# A minibinder for a winged helix-turn-helix regulator from Ferrovibrio

The target is a winged helix-turn-helix transcriptional regulator from Ferrovibrio, a member of a fold family best known for binding DNA. The site studied here poses a mixed chemical problem. Much of it is greasy, built from leucine, isoleucine, proline and methionine side chains, but arginines, a histidine, a glutamine and an aspartate are scattered around it. A binder has to bury enough hydrophobic surface to hold on, while giving the charged and polar groups suitable partners.

Every structure and every verdict on binding below is computed, and none has been measured in an experiment.

Target sequence: MTNKITSATKPESHATALEDGCCTTGLPPAALAESLRPADEELAMLAKALGHPVRILILRNLLRIGACYFGKLADLLPVAPSTASQHLTILKDAGLVKGEIEGDRPCYCIDLEKLRRMQHLIGDL

Starting minibinder, 66 residues: SDDSDEDEIAAAVEEALLLVALGDFDKAIELLEEKEKNEPNEENKEAYEFWIELFKGARELKKARG

In silico complex, binder last:
């Protein structure tokens, strides 16, 4: 009934004890969390999508512009246009960017809610 | 070098995430700041800066809830 974890959140020892220059004990494998939560999967997917400097540059540029860019963002990037399109697709698939990468009027918007969601997920580690 | 810059940045971020999970948000940010300071490539420095700001925002959100 209760969701409060009191005893289980205090591992066998405090890591700050420093008796041997390592953590005082390793957690037994059975005490480790084995449930893969949707939040952990979401954070991993978002972190993987941000794991490239060109994809970071795309997001920084969108933030500086005011969240949306109307035009070929590839012209602002230090890679070939096909490579830029691949990076934009990765960001769009992760939900960090919205818009139309192809078509008559390409547009790209950063999803600020998703970025703040990622910050929330990091903070809940 | 022949190593991918993507791999180095990803490894640093993974280490920072581990530090946050171990309860040391400040050390995670310091690690990323040290990587950024020692990084010679300007685009890679800017990537580290983005991650640093993301972690700082996450720290502030955690403080606001705690």
């Amino acid at each position: 009934m209760t969701n409060k974890i009191t005893s289980a959140t205090k591992p066998e020892s405090h890591a700050t004890a420093l008796e041997d220059g390592c953590c005082t004990t390793g957690l037994p494998p059975a005490a480790l969390a084995e449930s893969l939560r949707p939040a952990d999967e979401e954070l991993a997917m978002l972190a993987k999508a941000l794991g490239h400097p060109v994809r970071i540059l795309i997001l920084r540029n969108l933030l500086r512009i005011g969240a949306c860019y109307f035009g070929k963002l590839a012209d602002l990037l230090p890679v070939a246009p096909s490579t830029a399109s691949q990076h934009l697709t990765i960001l769009k698939d992760a939900g960090l960017v919205k818009g139309e990468i192809e078509g008559d009027r390409p547009c790209y918007c950063i999803d600020l809610e998703k970025l703040r969601r990622m910050q929330h997920l990091i903070g809940d580690l | 070098s022949d190593d991918s810059d993507e791999d180095e940045i990803a490894a640093a971020v993974e280490e920072a995430l581990l530090l946050v999970a171990l309860g040391d948000f400040d050390k995670a940010i310091e690690l990323l700041e040290e990587k950024e300071k020692n990084e010679p490539n300007e685009e890679n420095k800017e990537a580290y800066e983005f991650w640093i700001e993301l972690f700082k925002g996450a720290r502030e959100l955690k403080k606001a809830r705690g």

The starting binder uses three helices. Helix 1 reaches the target's G51, H52, P53 and R55 at one end (through E6 and I9) and I122 and L125 at the other (through L17 and V20). F25 on helix 2 adds contacts with I122 and G123. Helix 3 does most of the work, running from E46, beside the target's R60, to R65, beside H120 and D124.

Each mutant is built from the best design so far and compared with it. Its changes are kept only if it is predicted to bind better.

## 1. F55Y

The first mutant changes F55, on helix 3 of the binder, to tyrosine. The change is predicted to be damaging, so the starting design stays in place. F55 rests against the target's I122, a purely hydrophobic contact. Y55 is still aromatic but carries a hydroxyl, and the model finds no dependable placement for it. A likely reason is that the added polar group suits this greasy neighbor poorly.

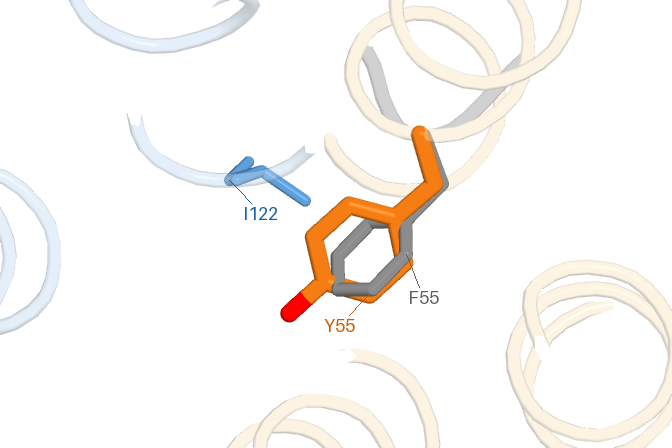
Close-up of F55Y, with the variant laid onto the earlier design's pose: old side chain gray, new one orange, and the target's I122 blue. Here and below, any dashes link polar atoms that lie close in one sampled model; the description keeps to bonds found in a majority of the models.

## 2. V13I/L61I/K62R

This mutant combines V13I on helix 1 with L61I and K62R near the end of helix 3. Together they are predicted to be tolerated, with no real gain, and the starting design remains the best so far. Residue 13 has no steady target contact before or after. I61 keeps L61's contacts with the target's Q119 and H120. R62 still lies against G123 and adds hydrogen bonds from its side chain to the backbone of G123 and L125. All three swaps conserve character, which probably explains the small effect.

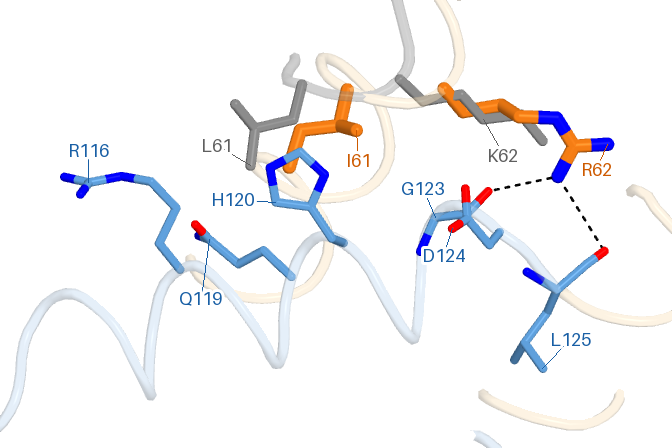
Close-up of L61I and K62R beside the target's R116, Q119, H120, G123, D124 and L125.

## 3. E6D

Here E6, near the start of helix 1, becomes aspartate: the same charge on a shorter side chain. The change is predicted to be tolerated, and the best design so far does not change. E6 touches the target's G51 and H52 and forms a salt bridge with R55. The position of D6 is too uncertain to say which of these survive. The near-equal result hints that the exact reach of this acid matters little.

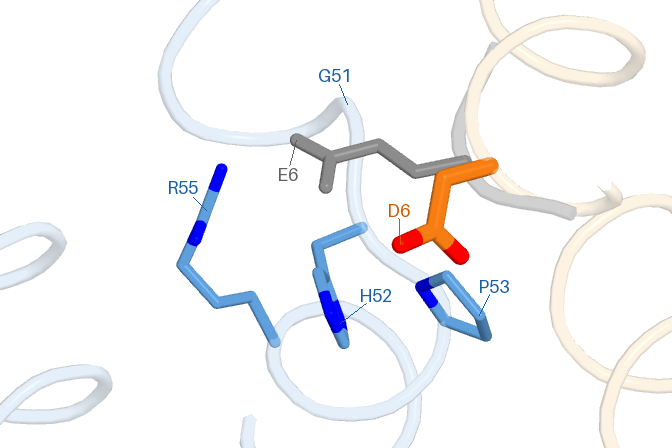
Close-up of E6D, with the variant laid onto the earlier design's pose, near the target's G51, H52, P53 and R55.

## 4. I9V/V20F/L61K

Two changes fall on helix 1, I9V and V20F, and one on helix 3, L61K. The combination is predicted to be damaging and is not carried forward. In the best design so far, I9 meets the target's P53, V20 sits against I122 and L125, and L61 covers parts of Q119 and H120. None of the three replacements is placed reliably. The lysine exchanges a hydrophobic side chain for a charged one, which may contribute, but the mutant cannot show which change is responsible.

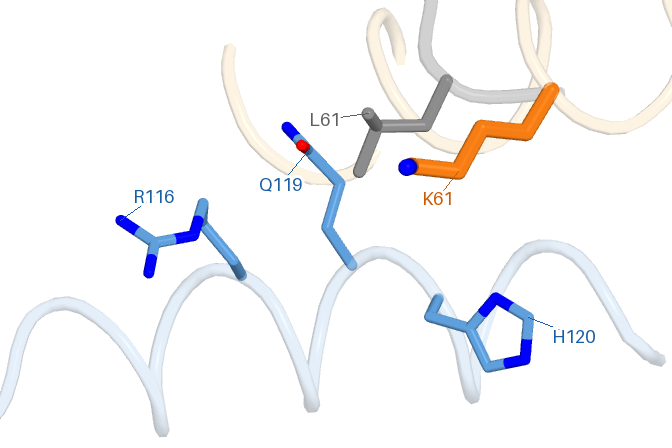
Close-up of L61K near the target's R116, Q119 and H120.

## 5. A58H

A58, on helix 3, is replaced by histidine. On its own, this change is predicted to be damaging, and alanine stays. A58 is a small residue lying against the target's Q119 and I122. Histidine is much bulkier and more polar, and the model does not settle on a trustworthy position for it. The simplest inference is that there is little room here for a large side chain.

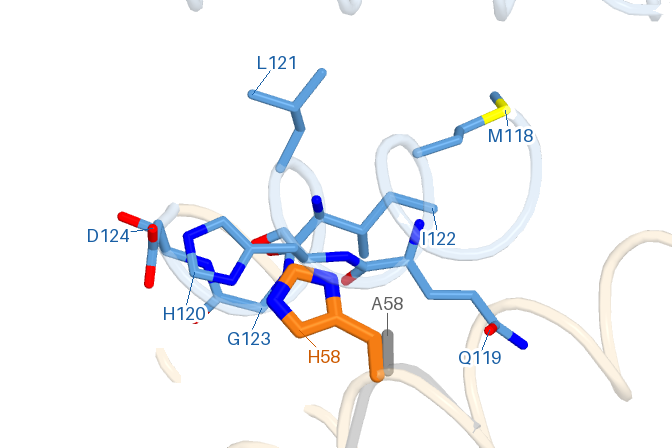
Close-up of A58H, with the variant laid onto the earlier design's pose, among target residues including M118, Q119, I122 and G123.

## 6. F50Y/F55M/R65Q

All three changes are on helix 3. The modelled interaction gets weaker, and the best design so far is retained. F50 fills a hydrophobic patch formed by the target's L50, I56 and L59, F55 meets I122, and R65 hydrogen-bonds to H120 and pairs with D124 in a salt bridge. The new side chains have no well-defined positions. Glutamine cannot form that salt bridge, a plausible part of the loss, though the two phenylalanine changes may matter as much.

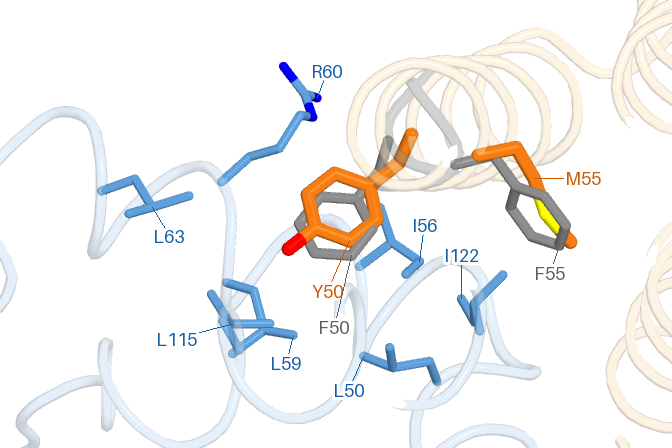
Close-up of F50Y and F55M, with target residues including L50, I56, L59 and I122.

## 7. E43G/N44D/L54S

This mutant alters helix 3 at its beginning, with E43G and N44D, and near its middle, with L54S. It is predicted to be damaging, so nothing is kept. E43 and N44 make only marginal contact with the target, E43 near P53 and P78, N44 near P53. L54 is far more engaged, touching L115, M118, Q119 and I122. Serine is smaller and polar, so it probably gives up much of that hydrophobic contact. The modelled pose is too uncertain to confirm this, and the changes are not separated.

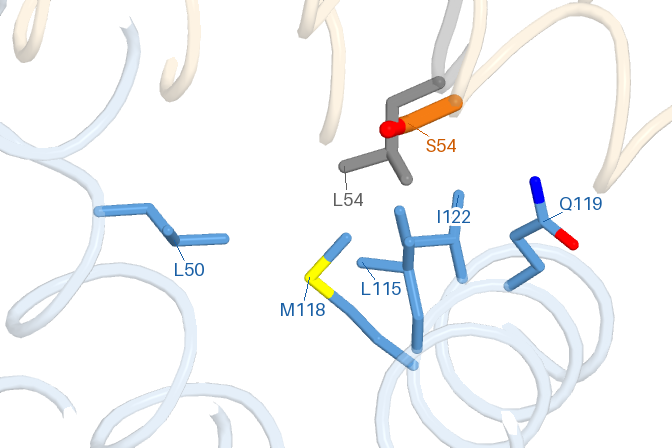
Close-up of L54S and the target's L50, L115, M118, Q119 and I122.

## 8. V20L/E49R/K62S

V20L is on helix 1, while E49R and K62S are on helix 3. As a set they are predicted to be damaging, and the best design so far stands. V20 contacts the target's I122 and L125, K62 lies against G123, and E49 has no steady contact. The mutant's interface is not modelled with confidence. Serine removes the positive charge at position 62, close to the target's acidic D124, which may be a cost. The contacts cannot divide the blame.

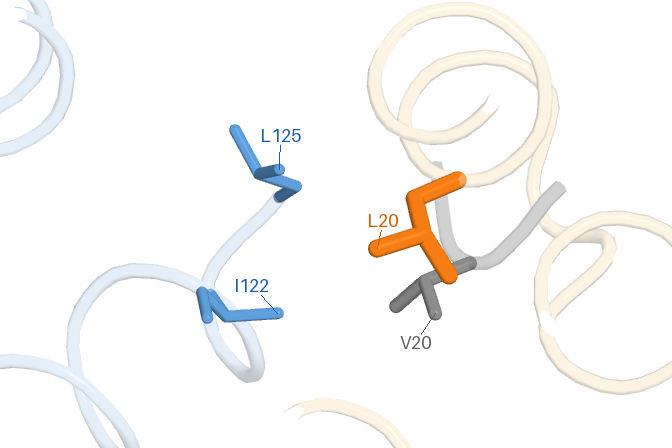
Close-up of V20L beside the target's I122 and L125.

## 9. V20A/A47S/R65K

Here V20A on helix 1 joins A47S and R65K on helix 3. The modelled interaction gets weaker, leaving the best design so far as it was. V20 sits on the target's I122 and L125, A47 on I56, and R65 bridges to H120 and D124. Lysine keeps the charge of R65, but alanine offers less hydrophobic surface than valine, and serine puts a polar group near I56. Either could contribute, and no dependable pose exists to decide between them.

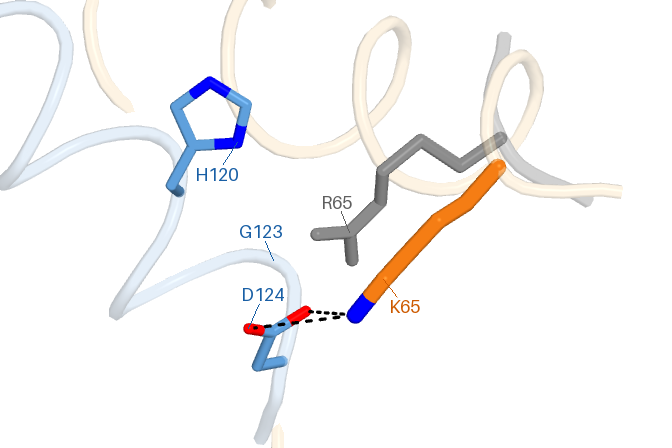
Close-up of R65K near the target's H120, G123 and D124.

## 10. E43K/E53M/L54Q

Three helix 3 residues change: E43K, E53M and L54Q. The mutant is predicted to be damaging and is set aside. E43 and E53 have only slight contacts, with the target's P53 and P78 and with Q119 respectively. L54 is the well-buried member of the trio, against L115, M118, Q119 and I122. Glutamine is similar in size to leucine but polar, a likely mismatch with that mostly hydrophobic group. Where the new side chains would lie remains unclear.

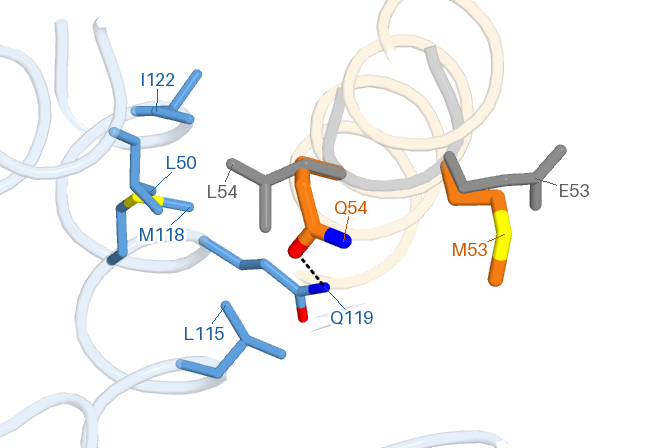
Close-up of L54Q and E53M near the target's L50, L115, M118, Q119 and I122.

## 11. K62L

K62, toward the end of helix 3, becomes leucine, with nothing else altered. The change is predicted to be damaging, and lysine is kept. K62 lies against the target's G123. Leucine could in principle touch the same residue, yet the model offers no reliable placement for it. The loss of positive charge near the target's D124 is a reasonable explanation, although no salt bridge from K62 is seen in the best design so far.

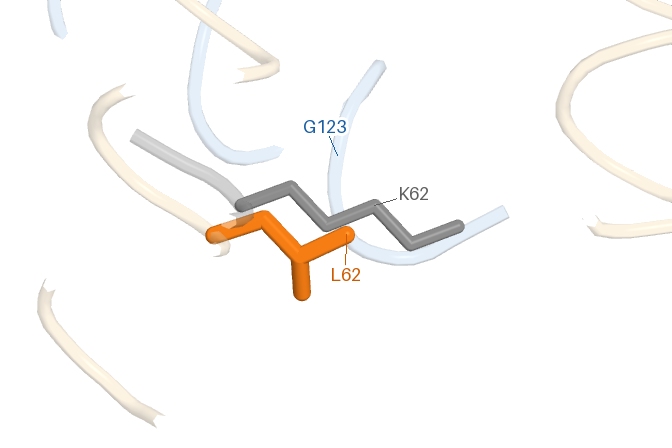
Close-up of K62L beside the target's G123.

## 12. E6L/V20I/L54H

E6L and V20I alter helix 1, and L54H alters helix 3. Together they are predicted to be damaging, so the best design so far carries on unchanged. E6 reaches the target's G51, H52 and R55, V20 touches I122 and L125, and L54 contacts L115, M118, Q119 and I122. The mutant yields no pose firm enough to read new contacts from. Histidine is more polar than leucine, a probable handicap at position 54, but the other two changes could also weigh in.

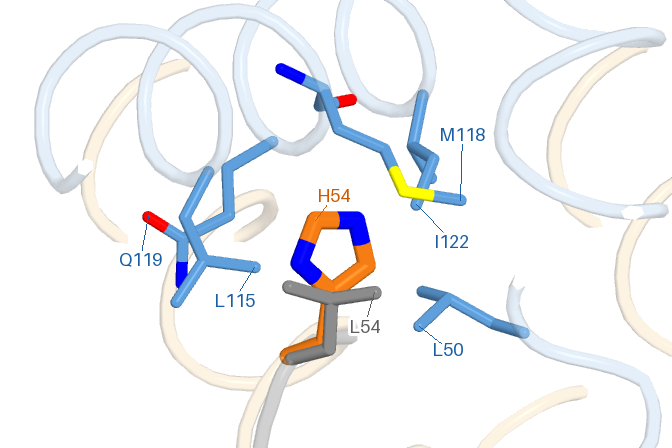
Close-up of L54H, with the variant laid onto the earlier design's pose, near the target's L50, L115, M118, Q119 and I122.

## 13. E43D/E46I/L54N

All on helix 3, these changes are E43D, E46I and L54N. The modelled interaction gets weaker, and none of them is adopted. E43 grazes the target's P53 and P78, E46 forms a salt bridge with R60, and L54 lies among L115, M118, Q119 and I122. Isoleucine cannot keep the salt bridge, and asparagine brings polarity to a largely greasy contact. The second point is the likelier cost, but the two are not tested apart, and the new arrangement is uncertain.

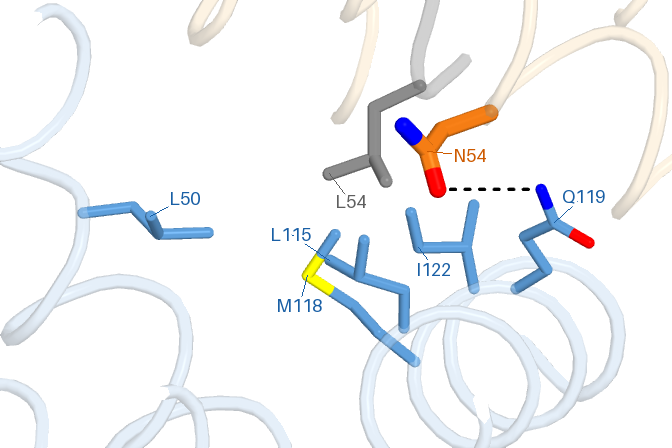
Close-up of L54N and the target's L50, L115, M118, Q119 and I122.

## 14. A21V/E46Q/A58P

A21V is on helix 1, with E46Q and A58P on helix 3. The mutant is predicted to be damaging, and the best design so far remains. A21 only skims the target's L125, E46 pairs with R60, and A58 fits against Q119 and I122. Proline tends to disrupt a helix when placed within one, so A58P may disturb more than its own contacts. That is an inference, since the model places none of the new residues securely.

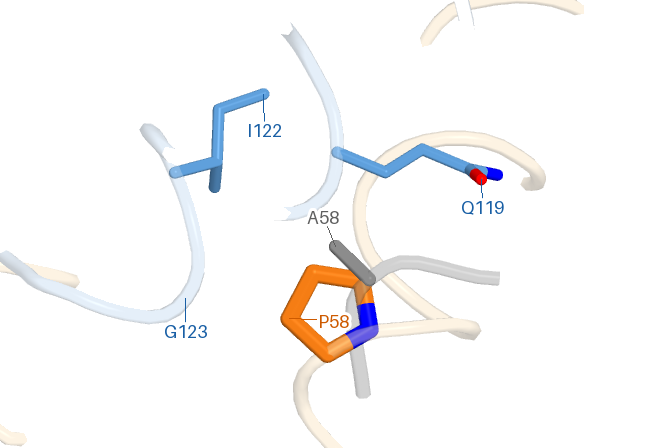
Close-up of A58P beside the target's Q119, I122 and G123.

## 15. E6K/L17R/L61I

This mutant carries E6K and L17R on helix 1 and L61I on helix 3. It is predicted to be damaging and goes no further. E6 has its salt bridge with the target's R55, L17 sits against I122 and L125, and L61 meets Q119 and H120. L61I was tolerated in an earlier combination, so suspicion falls more on the other two. Arginine places a charge against two hydrophobic residues, and lysine reverses the charge facing R55. Their separate effects remain unknown.

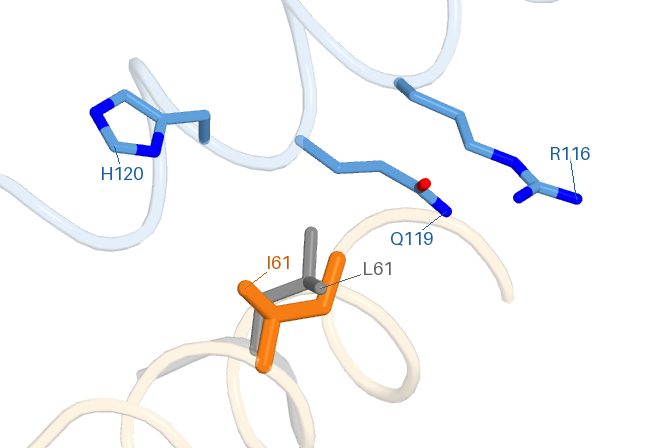
Close-up of L61I, with the variant laid onto the earlier design's pose, near the target's R116, Q119 and H120.

## 16. E6K/A21F/L61R

E6K and A21F change helix 1, and L61R changes helix 3. The combination is predicted to be damaging, so the best design so far holds its place. E6 interacts with the target's G51, H52 and R55, A21 lies at the edge of L125, and L61 covers Q119 and H120. Two of the changes add positive charge to a region where the target already has arginines, a possible source of repulsion. No clear pose emerges to test that idea.

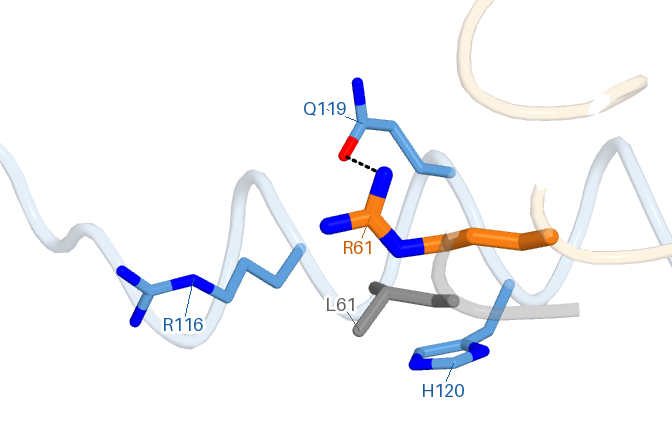
Close-up of L61R near the target's R116, Q119 and H120.

## 17. E6Q

E6 changes alone once more, this time to glutamine, which is close in size but uncharged. The change is predicted to be tolerated, with no meaningful difference, and glutamate stays. The salt bridge with the target's R55 goes, along with the contacts to G51 and H52. In their place, the Q6 side chain hydrogen-bonds to the backbone of G51. Since removing the charge costs so little, the salt bridge is probably not a major contributor.

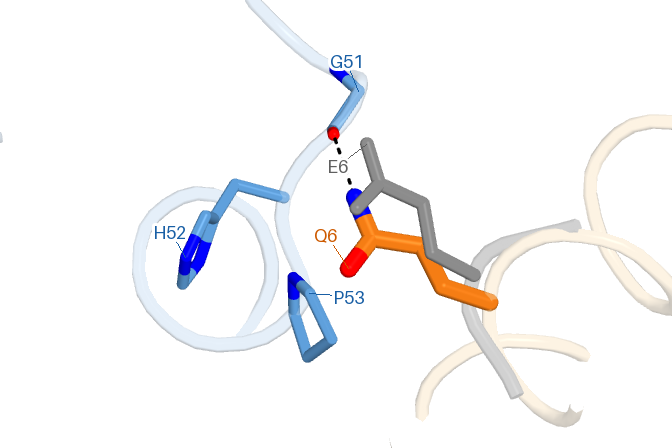
Close-up of E6Q, with the old binder laid onto the new pose, near the target's G51, H52 and P53.

## 18. E46N/W51L/K62R

This mutant makes three changes on helix 3: E46N, W51L and K62R. It is predicted to be strongly advantageous, a large improvement, and it becomes the best design so far. N46 still touches the target's R60 but without the salt bridge. L51 keeps only I56 of the tryptophan's four contacts, losing A47, L50 and M118. R62 stays against G123 and hydrogen-bonds to the backbone of L125.

Helix 1 gains contacts, with I9 and A10 now against G51 and V13 against A47, while E6 no longer touches G51. The smaller leucine may let the two surfaces fit together better, but the contacts do not fully explain so large a gain. K62R was merely tolerated in an earlier set, so it is unlikely to account for everything alone. E46N and W51L are not separated.

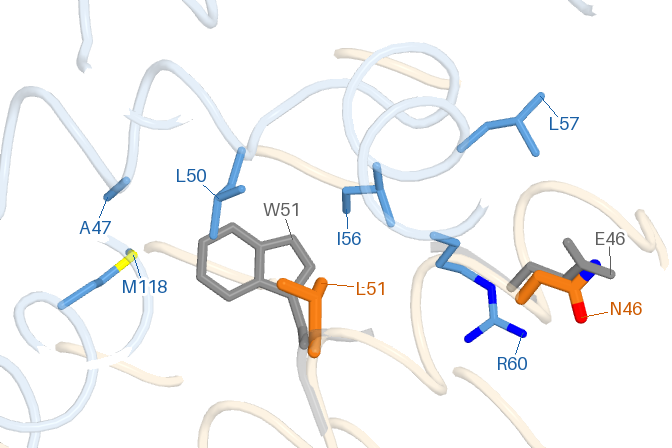
Close-up of W51L and E46N near the target's A47, L50, I56, L57, R60 and M118.

## 19. E43L

Starting from that new design, E43 at the beginning of helix 3 becomes leucine. The change is predicted to be advantageous, a plain further improvement, and it is carried forward. E43 has only a fleeting contact with the target's P78. L43 instead lies against P53 and L57, two hydrophobic residues. Swapping a charged side chain for a greasy one here probably suits the surface better. Nearby, N46 now hydrogen-bonds to R60 through both its side chain and its backbone.

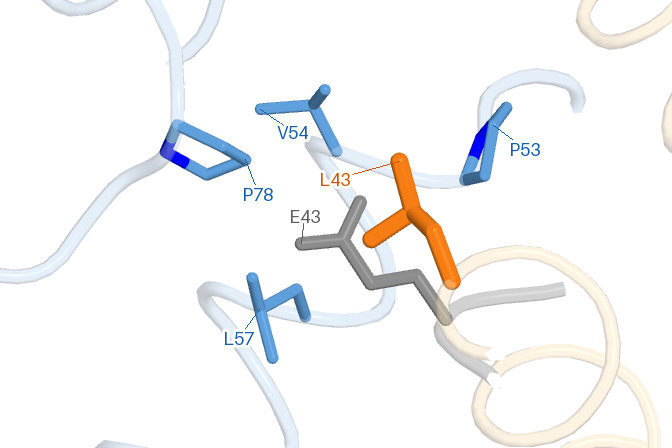
Close-up of E43L and the target's P53, V54, L57 and P78.

## The final design

The best design overall is this last mutant, which differs from the start by E43L/E46N/W51L/K62R and is predicted to bind far better.

Final sequence: SDDSDEDEIAAAVEEALLLVALGDFDKAIELLEEKEKNEPNELNKNAYEFLIELFKGARELRKARG

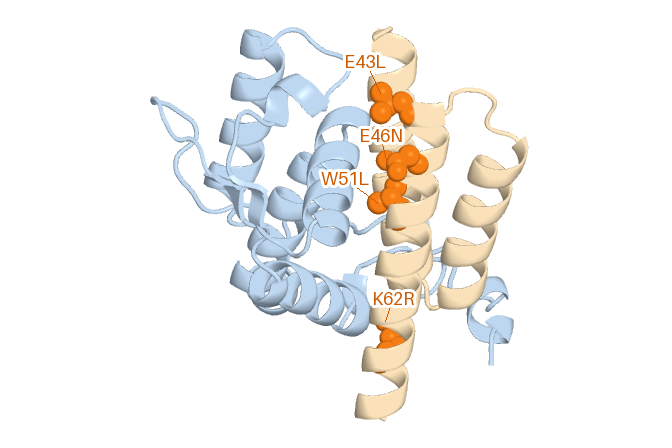
The whole final complex, with the target pale blue, the binder pale orange, and the side chains that differ from the start shown as orange spheres.

## What this target wants from a binder

The predictions favor a hydrophobic core along helix 3. F50 lies among the target's L50, I56, L59 and L63, while L54 and F55 cover the L115 to I122 stretch. Position 54 should stay leucine: serine, glutamine, histidine and asparagine all appear in weaker mutants, though always with other changes. F55 should stay phenylalanine, since tyrosine alone is damaging. A58 should stay small, because histidine alone is damaging and proline appears in a losing set. Position 61 accepts isoleucine in one combination, while lysine and arginine appear only in weaker ones.

At the start of helix 3, leucine at 43 is the clearest single gain, matching the target's P53 and L57. Nearby, N46 and L51 belong to the most successful combination, but their individual worth is unresolved. In the final model, E49 takes up the salt bridge with R60, so an acid near that arginine still looks useful.

At the far end of helix 3, position 62 favors a positive charge. Arginine is accepted, leucine alone is damaging, and serine appears in a losing set. R65, which pairs with D124, is best left alone, as both its replacements come in weaker mutants.

On helix 1, V20 and L17 face the target's I122 and should remain hydrophobic. Phenylalanine, leucine, isoleucine and alanine at position 20 all come in weaker sets, so valine is the safest choice, though none was tried alone. Position 6 is forgiving: aspartate and glutamine are both tolerated, but lysine is best avoided, with the caution that it was tried only alongside other changes.

Above all, the predictions warn against polar or charged side chains where the target is greasy, and against bulk where the fit is close.